# Reading a Mixed Surface: An Antibody on an S9 Family Peptidase

## The site and the opening pose

Our target was an S9 family peptidase from an unclassified Alphaproteobacterium, possibly one domain of it. The chemical problem was variety. Within one footprint the antibody met exposed aromatic rings, a flat stretch rich in glycine and small residues, and scattered charges of both signs. Greasy side chains suit the first, close-fitting ones the second, and polar or charged ones the third. Everything here, structures and outcomes alike, was computed; nothing was measured.

Target sequence: MLPVDVSLYATPDMESRVVIRTSKGDTVTSKDYSSPRGANGYYVVNAKWSPDSQFFIYSMASSGGHSPWSFPMMVYSRQKKRIAGLSDMIEGRPTLSPDFHFAGPHTLVADTWKEPGSLDNKVPVTVDLEDAFAKLPAAD

Starting antibody, heavy and light variable domains: VH: QVQLVQSGAEVKKPGESVKVSCKASGYTFTYYPIHWVRQAPGQGLEWMGWINIRKGKTQYNEKFKGRVTITADKSTSTAYMELSSLRSEDTAVYYCARALQGLGYWGQGTTVTVSS VL: DIQMTQSPSSLSASVGDRVTITCKASQNIDTYLAWYQQKPGKAPKLLISSADILISGVPSRFSGSGSGTDFTLTISSLQPEDFATYFCQQDYDSPFTFGQGTKVEIK

Here is the predicted structure of the unmutated complex.
């Protein structure tokens, strides 16, 4: 069951828009992953709250267009009211698939490329989302 | 191990159709698109089209003017490329390839010969 | 369609030579450019993605550079196994076109 403060929308070109709102309906933040002609955007594949309900994770896939084909994974912090990319928490390593799971209340597990040019060498990464957000630079 | 295995060589007459298969293994088939690329004898590489398997979305090179159809069967992890109304200039090796960082994995190629 | 023009179309070189191949796009493609090597009778092999990312397992004598419209593949010290045909491909917008190829031959 998704909390009432997160909405996932699909555009006519099957690309996604993510909206996070307060219980009163005020927008906290939003991200639009659509593109002209649906050519170069992303769509949400998986979305889930952490077991402690403090972080919302959504993973996406490229919808078309350009290489590299990629699976951006995004994390919203309820406390910080901020969305950040998982790649920013793992030193720029891109994610290899849209799959993820939790190994604790806010411990995320996902597969990454071993190195930037890896085609199939995946390495699981385990991220404590509370620690990771505490280490991020201030929001822009 | 990621592997793409294509169907065997075909000999066709002008006006016929050919359907080449590309069986994928070693990865989650629906996560990555499949591209089709051909190469006429002594010529360069020519992009034909691609499929987003999860969404069923396709894009084609308009050079083929609707003669190409790309499909996928998720249950068998197999992509297909069908080229209709064959002409002698369609004689080529046809490749499937999986995209992630460029076209990183390629099938072995399928030779299609169109002769009158 | 985005046109990709390679230079030169062919070259002769000796083992140990530095080889430079260029690829020019008819419009800005940012860094959405890949390089492939192809030997006779074989499928192409990806060398470089995103203009300058060396694919795992490809020898470090290969490098790529460029952005926008002008791109370069460099082989710093040519080896016997590097005699092949090289292709660039833009993957910025459909159709994802290839350059015409550059054949690297033994001098």
């Amino acid at each position: 069951m998704l909390p009432v403060d997160v909405s996932l929308y699909a555009t006519p070109d099957m690309e996604s828009r993510v909206v996070i709102r307060t219980s009163k309906g005020d927008t906290v933040t939003s991200k639009d992953y659509s593109s002209p002609r649906g050519a170069n955007g992303y769509y949400v594949v998986n979305a889930k709250w952490s077991p402690d309900s403090q972080f919302f994770i959504y993973s996406m896939a490229s919808s078309g267009g350009h290489s590299p084909w990629s699976f951006p994974m995004m994390v919203y912090s309820r406390q910080k009211k901020r969305i950040a990319g998982l790649s920013d928490m793992i030193e720029g390593r891109p994610t290899l698939s849209p799959d993820f799971h939790f190994a604790g209340p806010h411990t995320l597990v996902a597969d990454t490329w071993k190195e930037p040019g890896s085609l199939d060498n995946k390495v699981p990464v385990t991220v404590d989302l509370e620690d990771a957000f505490a280490k991020l630079p201030a929001a822009d | 191990q990621v592997q793409l295995v294509q169907s065997g060589a075909e000999v066709k007459k002008p006006g016929e159709s050919v359907k080449v298969s590309c069986k994928a293994s070693g990865y989650t088939f629906t996560y990555y698109p499949i591209h089709w690329v051909r190469q006429a004898p002594g010529q360069g590489l020519e992009w034909m089209g691609w499929i987003n398997i999860r969404k069923g979305k396709t894009q084609y090179n308009e050079k083929f003017k609707g003669r190409v159809t790309i499909t996928a069967d998720k249950s068998t992890s197999t992509a297909y490329m069908e080229l209709s109304s064959l002409r002698s200039e369609d004689t080529a090796v046809y490749y499937c390839a999986r995209a992630l960082q460029g076209l990183g994995y390629w099938g072995q190629g399928t030779t299609v010969t169109v002769s009158s | 369609d985005i046109q990709m023009t390679q230079s030169p179309s062919s070259l002769s070189a000796s083992v140990g030579d530095r080889v430079t191949i260029t690829c020019k796009a008819s419009q800005n493609i940012d860094t959405y450019l890949a390089w492939y090597q192809q030997k006779p009778g074989k499928a192409p092999k990806l060398l470089i993605s995103s203009a300058d990312i060396l694919i795992s397992g490809v020898p470090s004598r290969f490098s790529g550079s460029g952005s926008g419209t002008d791109f370069t593949l460099t082989i710093s010290s040519l080896q016997p196994e590097d005699f092949a045909t090289y292709f660039c491909q833009q993957d910025y917008d459909s159709p994802f076109t290839f350059g015409q190829g550059t054949k690297v031959e033994i001098k």

Residues are numbered sequentially along each chain, not by an antibody scheme. In the starting model, heavy-chain Y31 and Y32 sat by target F71, with Y31 also hydrogen-bonded to target D99. Heavy-chain R54 and K55 lay against target Y43, and the CDR-H3 loop covered target W113 and L119. The light chain reached target H66, G65 and L119. Each round changed two residues in the current best design, which I will call the parent sequence.

## CDR-H3 and the aromatic patch

Round one paired heavy-chain L100G with light-chain I55A. L100 had packed against target W113 and L119, and I55 also against L119. The double variant, modelled in complex with the target, was seemingly a much weaker binder, so the parent sequence stayed. Neither new residue was placed confidently. Glycine has no side chain and alanine only a methyl group, so lost greasy contact is a reasonable inference, but the two mutations can't be separated.

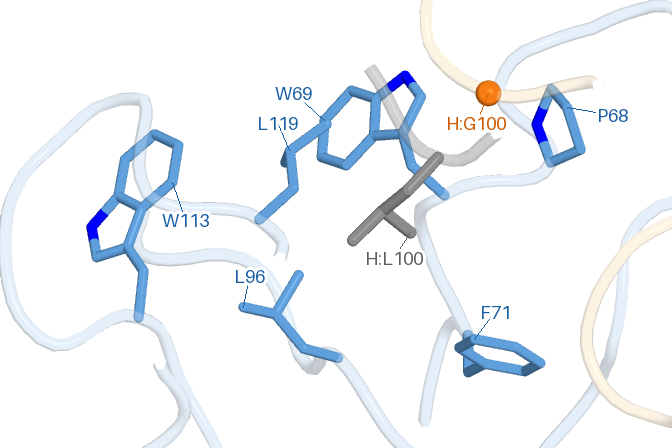
Close-up of heavy-chain L100G, with the old side chain in gray, the new one in orange, and target residues including W69, F71, W113 and L119 in blue. Here and below, any dashes link polar atoms that lie close in one sampled model; only those that persist from model to model count as bonds in the text.

Round two brought heavy-chain N52W and Q101T. N52 had made only glancing contact with target Y43, S62 and S63. Q101 had packed on W113 and G117 and hydrogen-bonded to the backbone of S118. If this pair were tested, the prediction was that it would come out behind the parent sequence, which was kept. W52 did gain contact with S63 and G64, and heavy-chain R98 formed a salt bridge with target D120. T101, though, was left with only slight contact with W69 and L119, perhaps because threonine is shorter than glutamine.

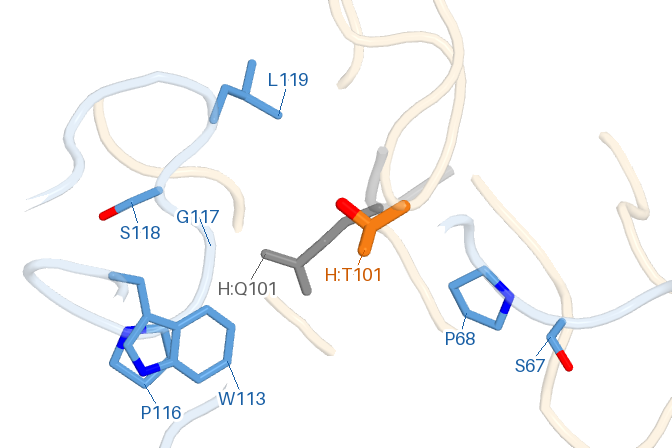
Close-up of heavy-chain Q101T near target residues P68, W113, G117, S118 and L119.

Round three combined heavy-chain P33T with light-chain I55Q. P33 had no lasting contact with the target; I55 still packed on L119. Basically, the pair was predicted to push binding downward, and the parent sequence stood. T33 now touched target G64, but Q55 touched nothing steadily. A polar glutamine is a plausible mismatch for greasy L119, though contacts were also lost in the heavy chain, at Y32, L100 and Q101.

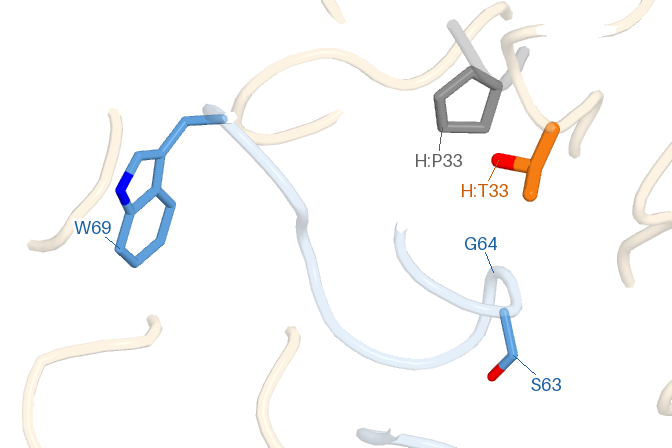
Close-up of heavy-chain P33T near target residues S63, G64 and W69.

Round four kept P33T but joined it to heavy-chain Q101R. The starting residues were those we have met: an idle P33, and a Q101 resting on W113 and G117. The predicted consequence was strengthened binding, and this double mutant became the parent sequence. T33 packed on G64 and G65, while R101 moved over to P68 and W69. The salt bridge between heavy-chain R98 and target D120 appeared as well. Arginine's long side chain probably helped it reach W69, but P33T may have contributed.

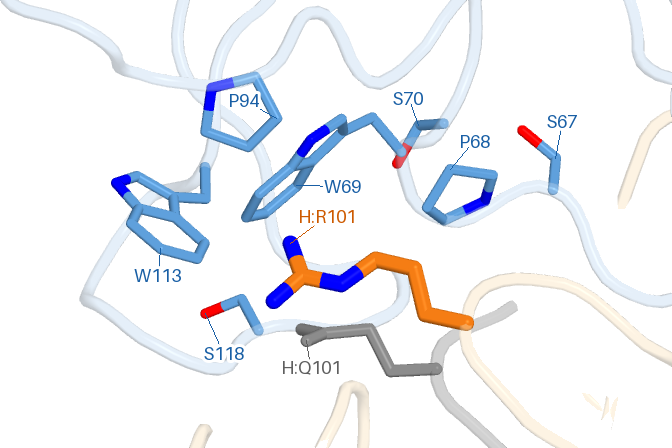
Close-up of heavy-chain Q101R near target residues P68, W69, W113 and S118.

## CDR-L3 over the glycine stretch

Round five moved to the light chain with P95A and F96Y. P95 had no steady contact, and F96 packed on target H66. Light-chain P95A with F96Y, against the target: predicted favorable, and carried forward. A95 still touched nothing steadily. Y96 hydrogen-bonded to the backbone of G65, which phenylalanine, lacking a hydroxyl, could not do. That may be part of the gain, though several contacts elsewhere shifted too.

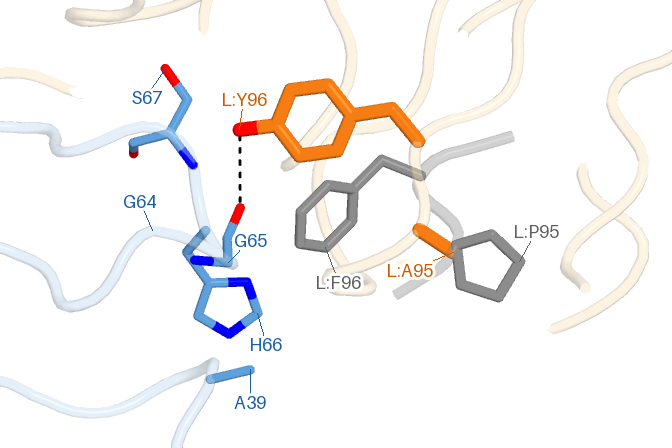
Close-up of light-chain P95A and F96Y near target residues A39, G64, G65, H66 and S67.

## The CDR-H1 tyrosines and the tip of CDR-H3

Round six tried heavy-chain Y32Q with R101H. Y32 packed on target F71. R101 was by now a hub, packing on W69 and W113 and hydrogen-bonding with S67, P68, W69 and S118. The double variant, modelled on the target, was seemingly a far weaker binder, and the parent sequence was retained. Q32 left F71 for W69. H101 held on to W69, W113 and S118 but lost the bonds to S67 and P68. Losing an aromatic ring beside F71 may well have hurt, but the blame can't be divided.

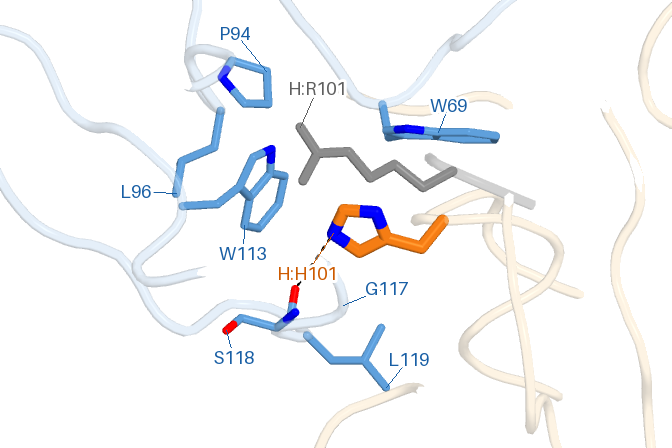
Close-up of heavy-chain R101H near target residues W69, W113, G117, S118 and L119.

Round seven took heavy-chain Y31S and Q59K. Y31 packed on V45, F71, P98 and D99 and hydrogen-bonded to D99, whereas Q59 merely brushed A39. If tested, this pair would be expected to fall far behind the parent sequence, which remained in place. S31 kept only faint contact with F71 and P98, and K59 had none that lasted. Serine is probably too small to replace tyrosine here. The salt bridge between heavy-chain K57 and target D13 vanished as well.

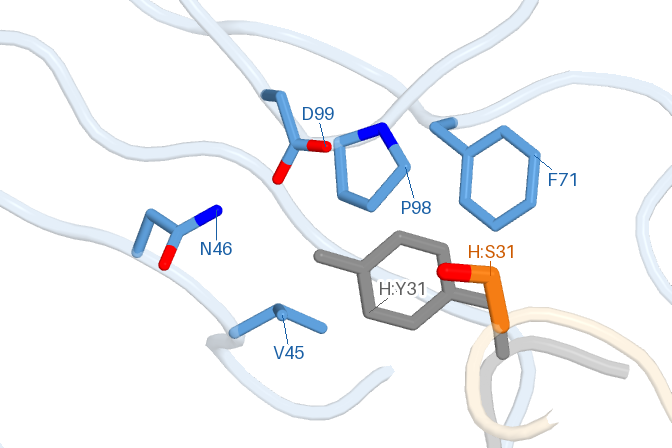
Close-up of heavy-chain Y31S near target residues V45, F71, P98 and D99.

Round eight set heavy-chain R101I beside light-chain S94W. R101 was the same hub as before, and S94 packed lightly on target A39. Basically, the pair was predicted to push binding nowhere, and the parent sequence was not replaced. I101 kept W69 and picked up L119, but lost its hydrogen bonds. W94 spread over R37 and A39, and its backbone bonded to N40. One reading is that a bulkier residue 94 offset what position 101 gave up.

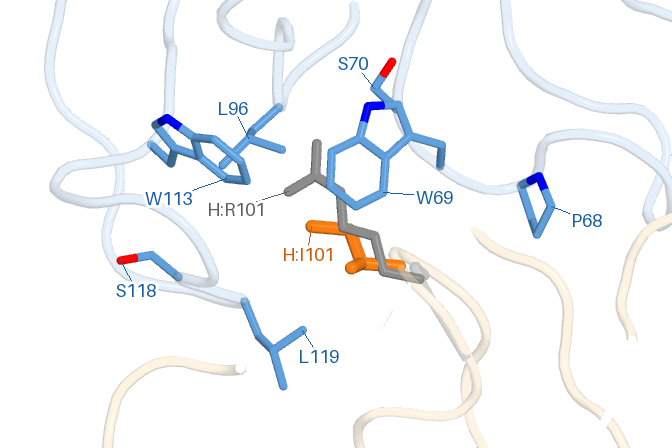
Close-up of heavy-chain R101I near target residues P68, W69, W113, S118 and L119.

## CDR-H2 and the edge at R37

Round nine changed heavy-chain R54M and light-chain S94L. R54 packed on target Y43 and V45; S94 was again on A39. The predicted consequence was strengthened binding, so both mutations entered the parent sequence. M54 kept exactly the same two partners, now without a charge. L94 covered R37, A39 and G64, more than serine had, which is the more visible change. Its larger nonpolar side chain is a likely contributor.

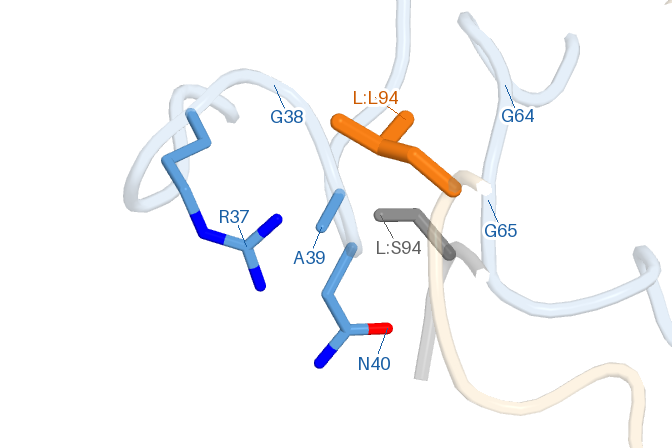
Close-up of light-chain S94L near target residues R37, A39, N40 and G64.

Round ten paired heavy-chain K55R with light-chain L94H. K55 packed on target M14 and Y43, and L94 on R37, A39 and G64. K55R with L94H, against the target: predicted unfavorable, and not carried forward. R55 actually gained hydrogen bonds to D13, G38 and S63, so its own contacts don't explain the result. H94 had only weak contact left, and the salt bridge between light-chain D93 and target R37 disappeared. Histidine, more polar than leucine, may simply have covered this patch less well.

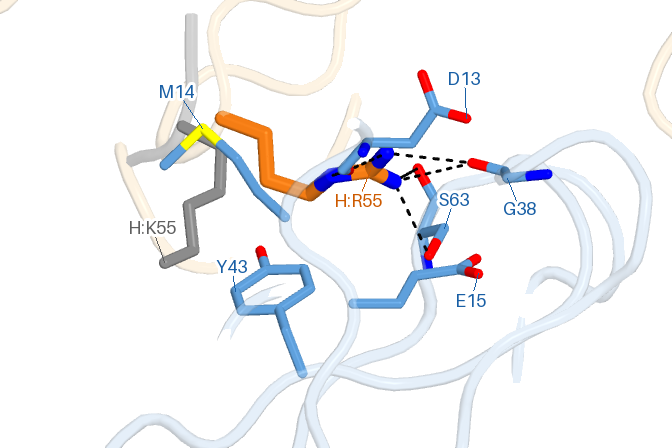
Close-up of heavy-chain K55R near target residues D13, M14, G38, Y43 and S63.

Round eleven went to light-chain L54N and Y96T. L54 grazed target G117, and in this parent sequence Y96 made only slight contact with G65 and S67. The double variant, modelled in complex with the target, was seemingly no different as a binder, and the parent sequence carried on. N54 stayed marginal and T96 had no steady contact. With so little to lose at either position, a level result is unsurprising.

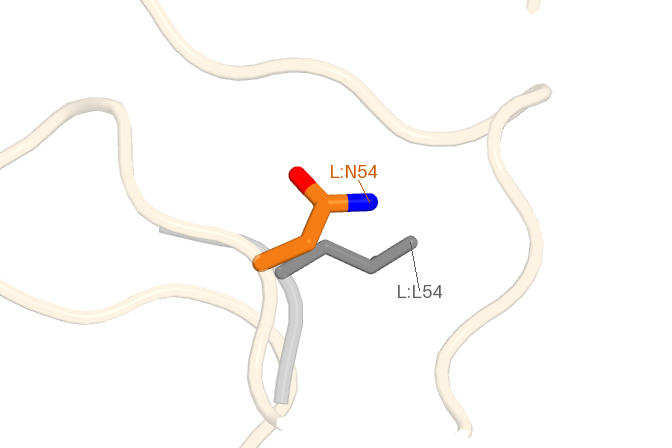
Close-up of light-chain L54N, where no target residue is close enough to be drawn.

Round twelve returned to heavy-chain K55R, now with light-chain L94S. The old contacts were as in round ten: K55 on M14 and Y43, L94 on R37, A39 and G64. If tested, this pair should come out behind the parent sequence, according to the prediction, and it was dropped. R55 kept both partners. S94 kept A39 and gained a backbone hydrogen bond to N40, but gave up R37 and G64. The smaller side chain is the likelier culprit, without being proven.

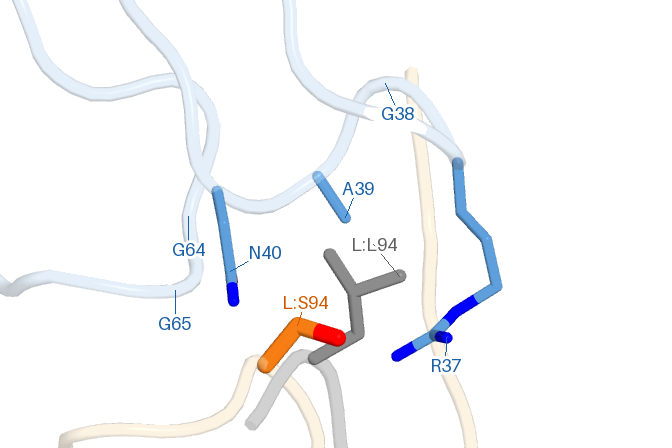
Close-up of light-chain L94S near target residues R37, A39, N40 and G64.

Round thirteen joined heavy-chain K57H to light-chain Y32K. K57 packed on target M14 and hydrogen-bonded to the backbones of D13 and G38; Y32 packed on H66. Basically, this pair was predicted to push binding downward, leaving the parent sequence as it was. H57 only skimmed its old partners, and K32 held nothing steadily. Histidine is shorter than lysine, and lysine has no ring to offer H66, so either loss could matter.

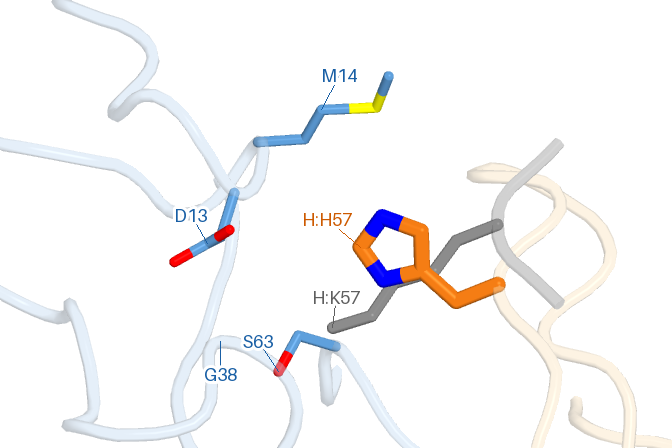
Close-up of heavy-chain K57H near target residues D13, M14, G38 and S63.

Round fourteen put heavy-chain M54W with light-chain L94Q. M54 packed on target Y43 and V45, and L94 on R37, A39 and G64. The predicted consequence was weakened binding, and the parent sequence held. W54 kept both partners, so its contacts give no reason. Q94 kept only A39, and the salt bridge between light-chain D93 and target R37 was lost. Polar glutamine may suit this patch less well than leucine.

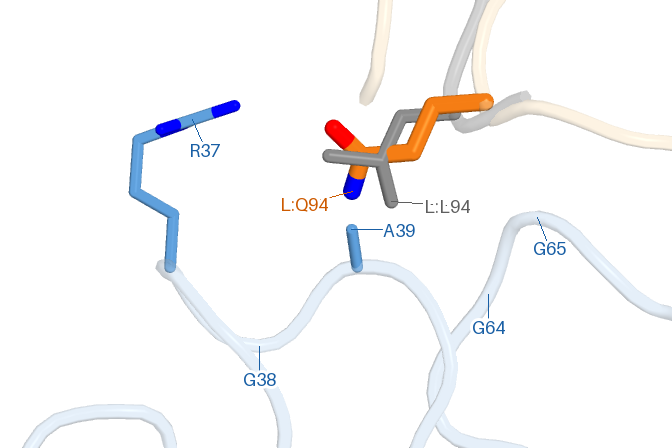
Close-up of light-chain L94Q near target residues R37, A39, G64 and G65.

Round fifteen tested heavy-chain N52I and G102L. N52 packed on and hydrogen-bonded to target Y43, while G102 barely met S67. N52I with G102L, against the target: predicted unfavorable, and set aside. I52 still packed on Y43 and added S63, but isoleucine has no polar group with which to keep the hydrogen bond. L102 found no steady contact, and the salt bridge from heavy-chain R98 to target D120 was lost, so the cause remains shared.

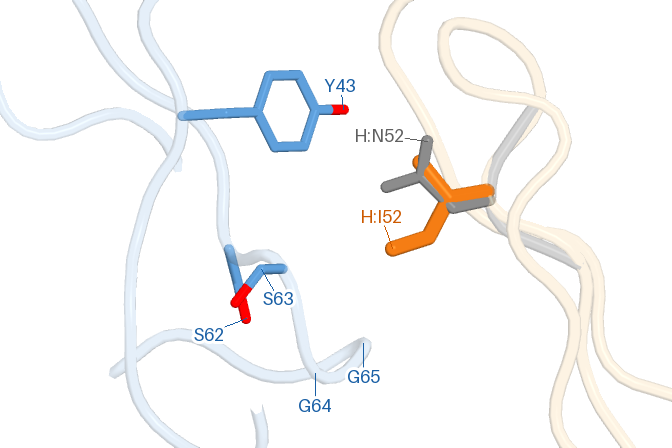
Close-up of heavy-chain N52I near target residues Y43, S62, S63 and G64.

## The design that remained

The best design was therefore the one from round nine. It carried heavy-chain P33T, R54M and Q101R, and light-chain S94L, P95A and F96Y. It was predicted to bind far better than the starting antibody.

Final sequence: VH: QVQLVQSGAEVKKPGESVKVSCKASGYTFTYYTIHWVRQAPGQGLEWMGWINIMKGKTQYNEKFKGRVTITADKSTSTAYMELSSLRSEDTAVYYCARALRGLGYWGQGTTVTVSS VL: DIQMTQSPSSLSASVGDRVTITCKASQNIDTYLAWYQQKPGKAPKLLISSADILISGVPSRFSGSGSGTDFTLTISSLQPEDFATYFCQQDYDLAYTFGQGTKVEIK

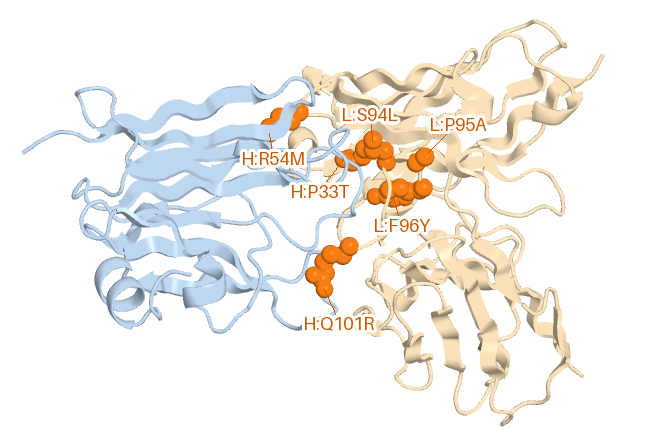
The whole final complex, with the target in pale blue, the binder in pale orange, and side chains that differ from the start as orange spheres.

## What this target wants from a binder

Around target F71 and D99, the predictions favor keeping aromatic residues at heavy-chain 31 and 32. Tyrosine at 31 offers both a ring and a hydrogen bond to D99. Replacing either with a small or non-aromatic polar residue accompanied the large predicted losses, though always beside a second mutation.

Along target W69 and L119, they favor greasy side chains at heavy-chain 100 and light-chain 55, and a long one at heavy-chain 101. Arginine did well at 101, but isoleucine came out level beside light-chain S94W, so a charge there isn't clearly required.

By target Y43, M14 and D13, they favor asparagine at heavy-chain 52, lysine at 55 and 57, and methionine at 54. The case for lysine 55 is that arginine failed twice, both times alongside a loss of leucine at light-chain 94.

That light-chain position, over R37, A39 and G64, seems to want a sizeable nonpolar side chain. Leucine arrived with a gain, and histidine, serine and glutamine each came with a loss, though never alone. Light-chain 54 and 96 look more forgiving. What to avoid, on these predictions, is trimming the large side chains that cover the rings, or putting small or polar ones where leucine covers the R37 edge.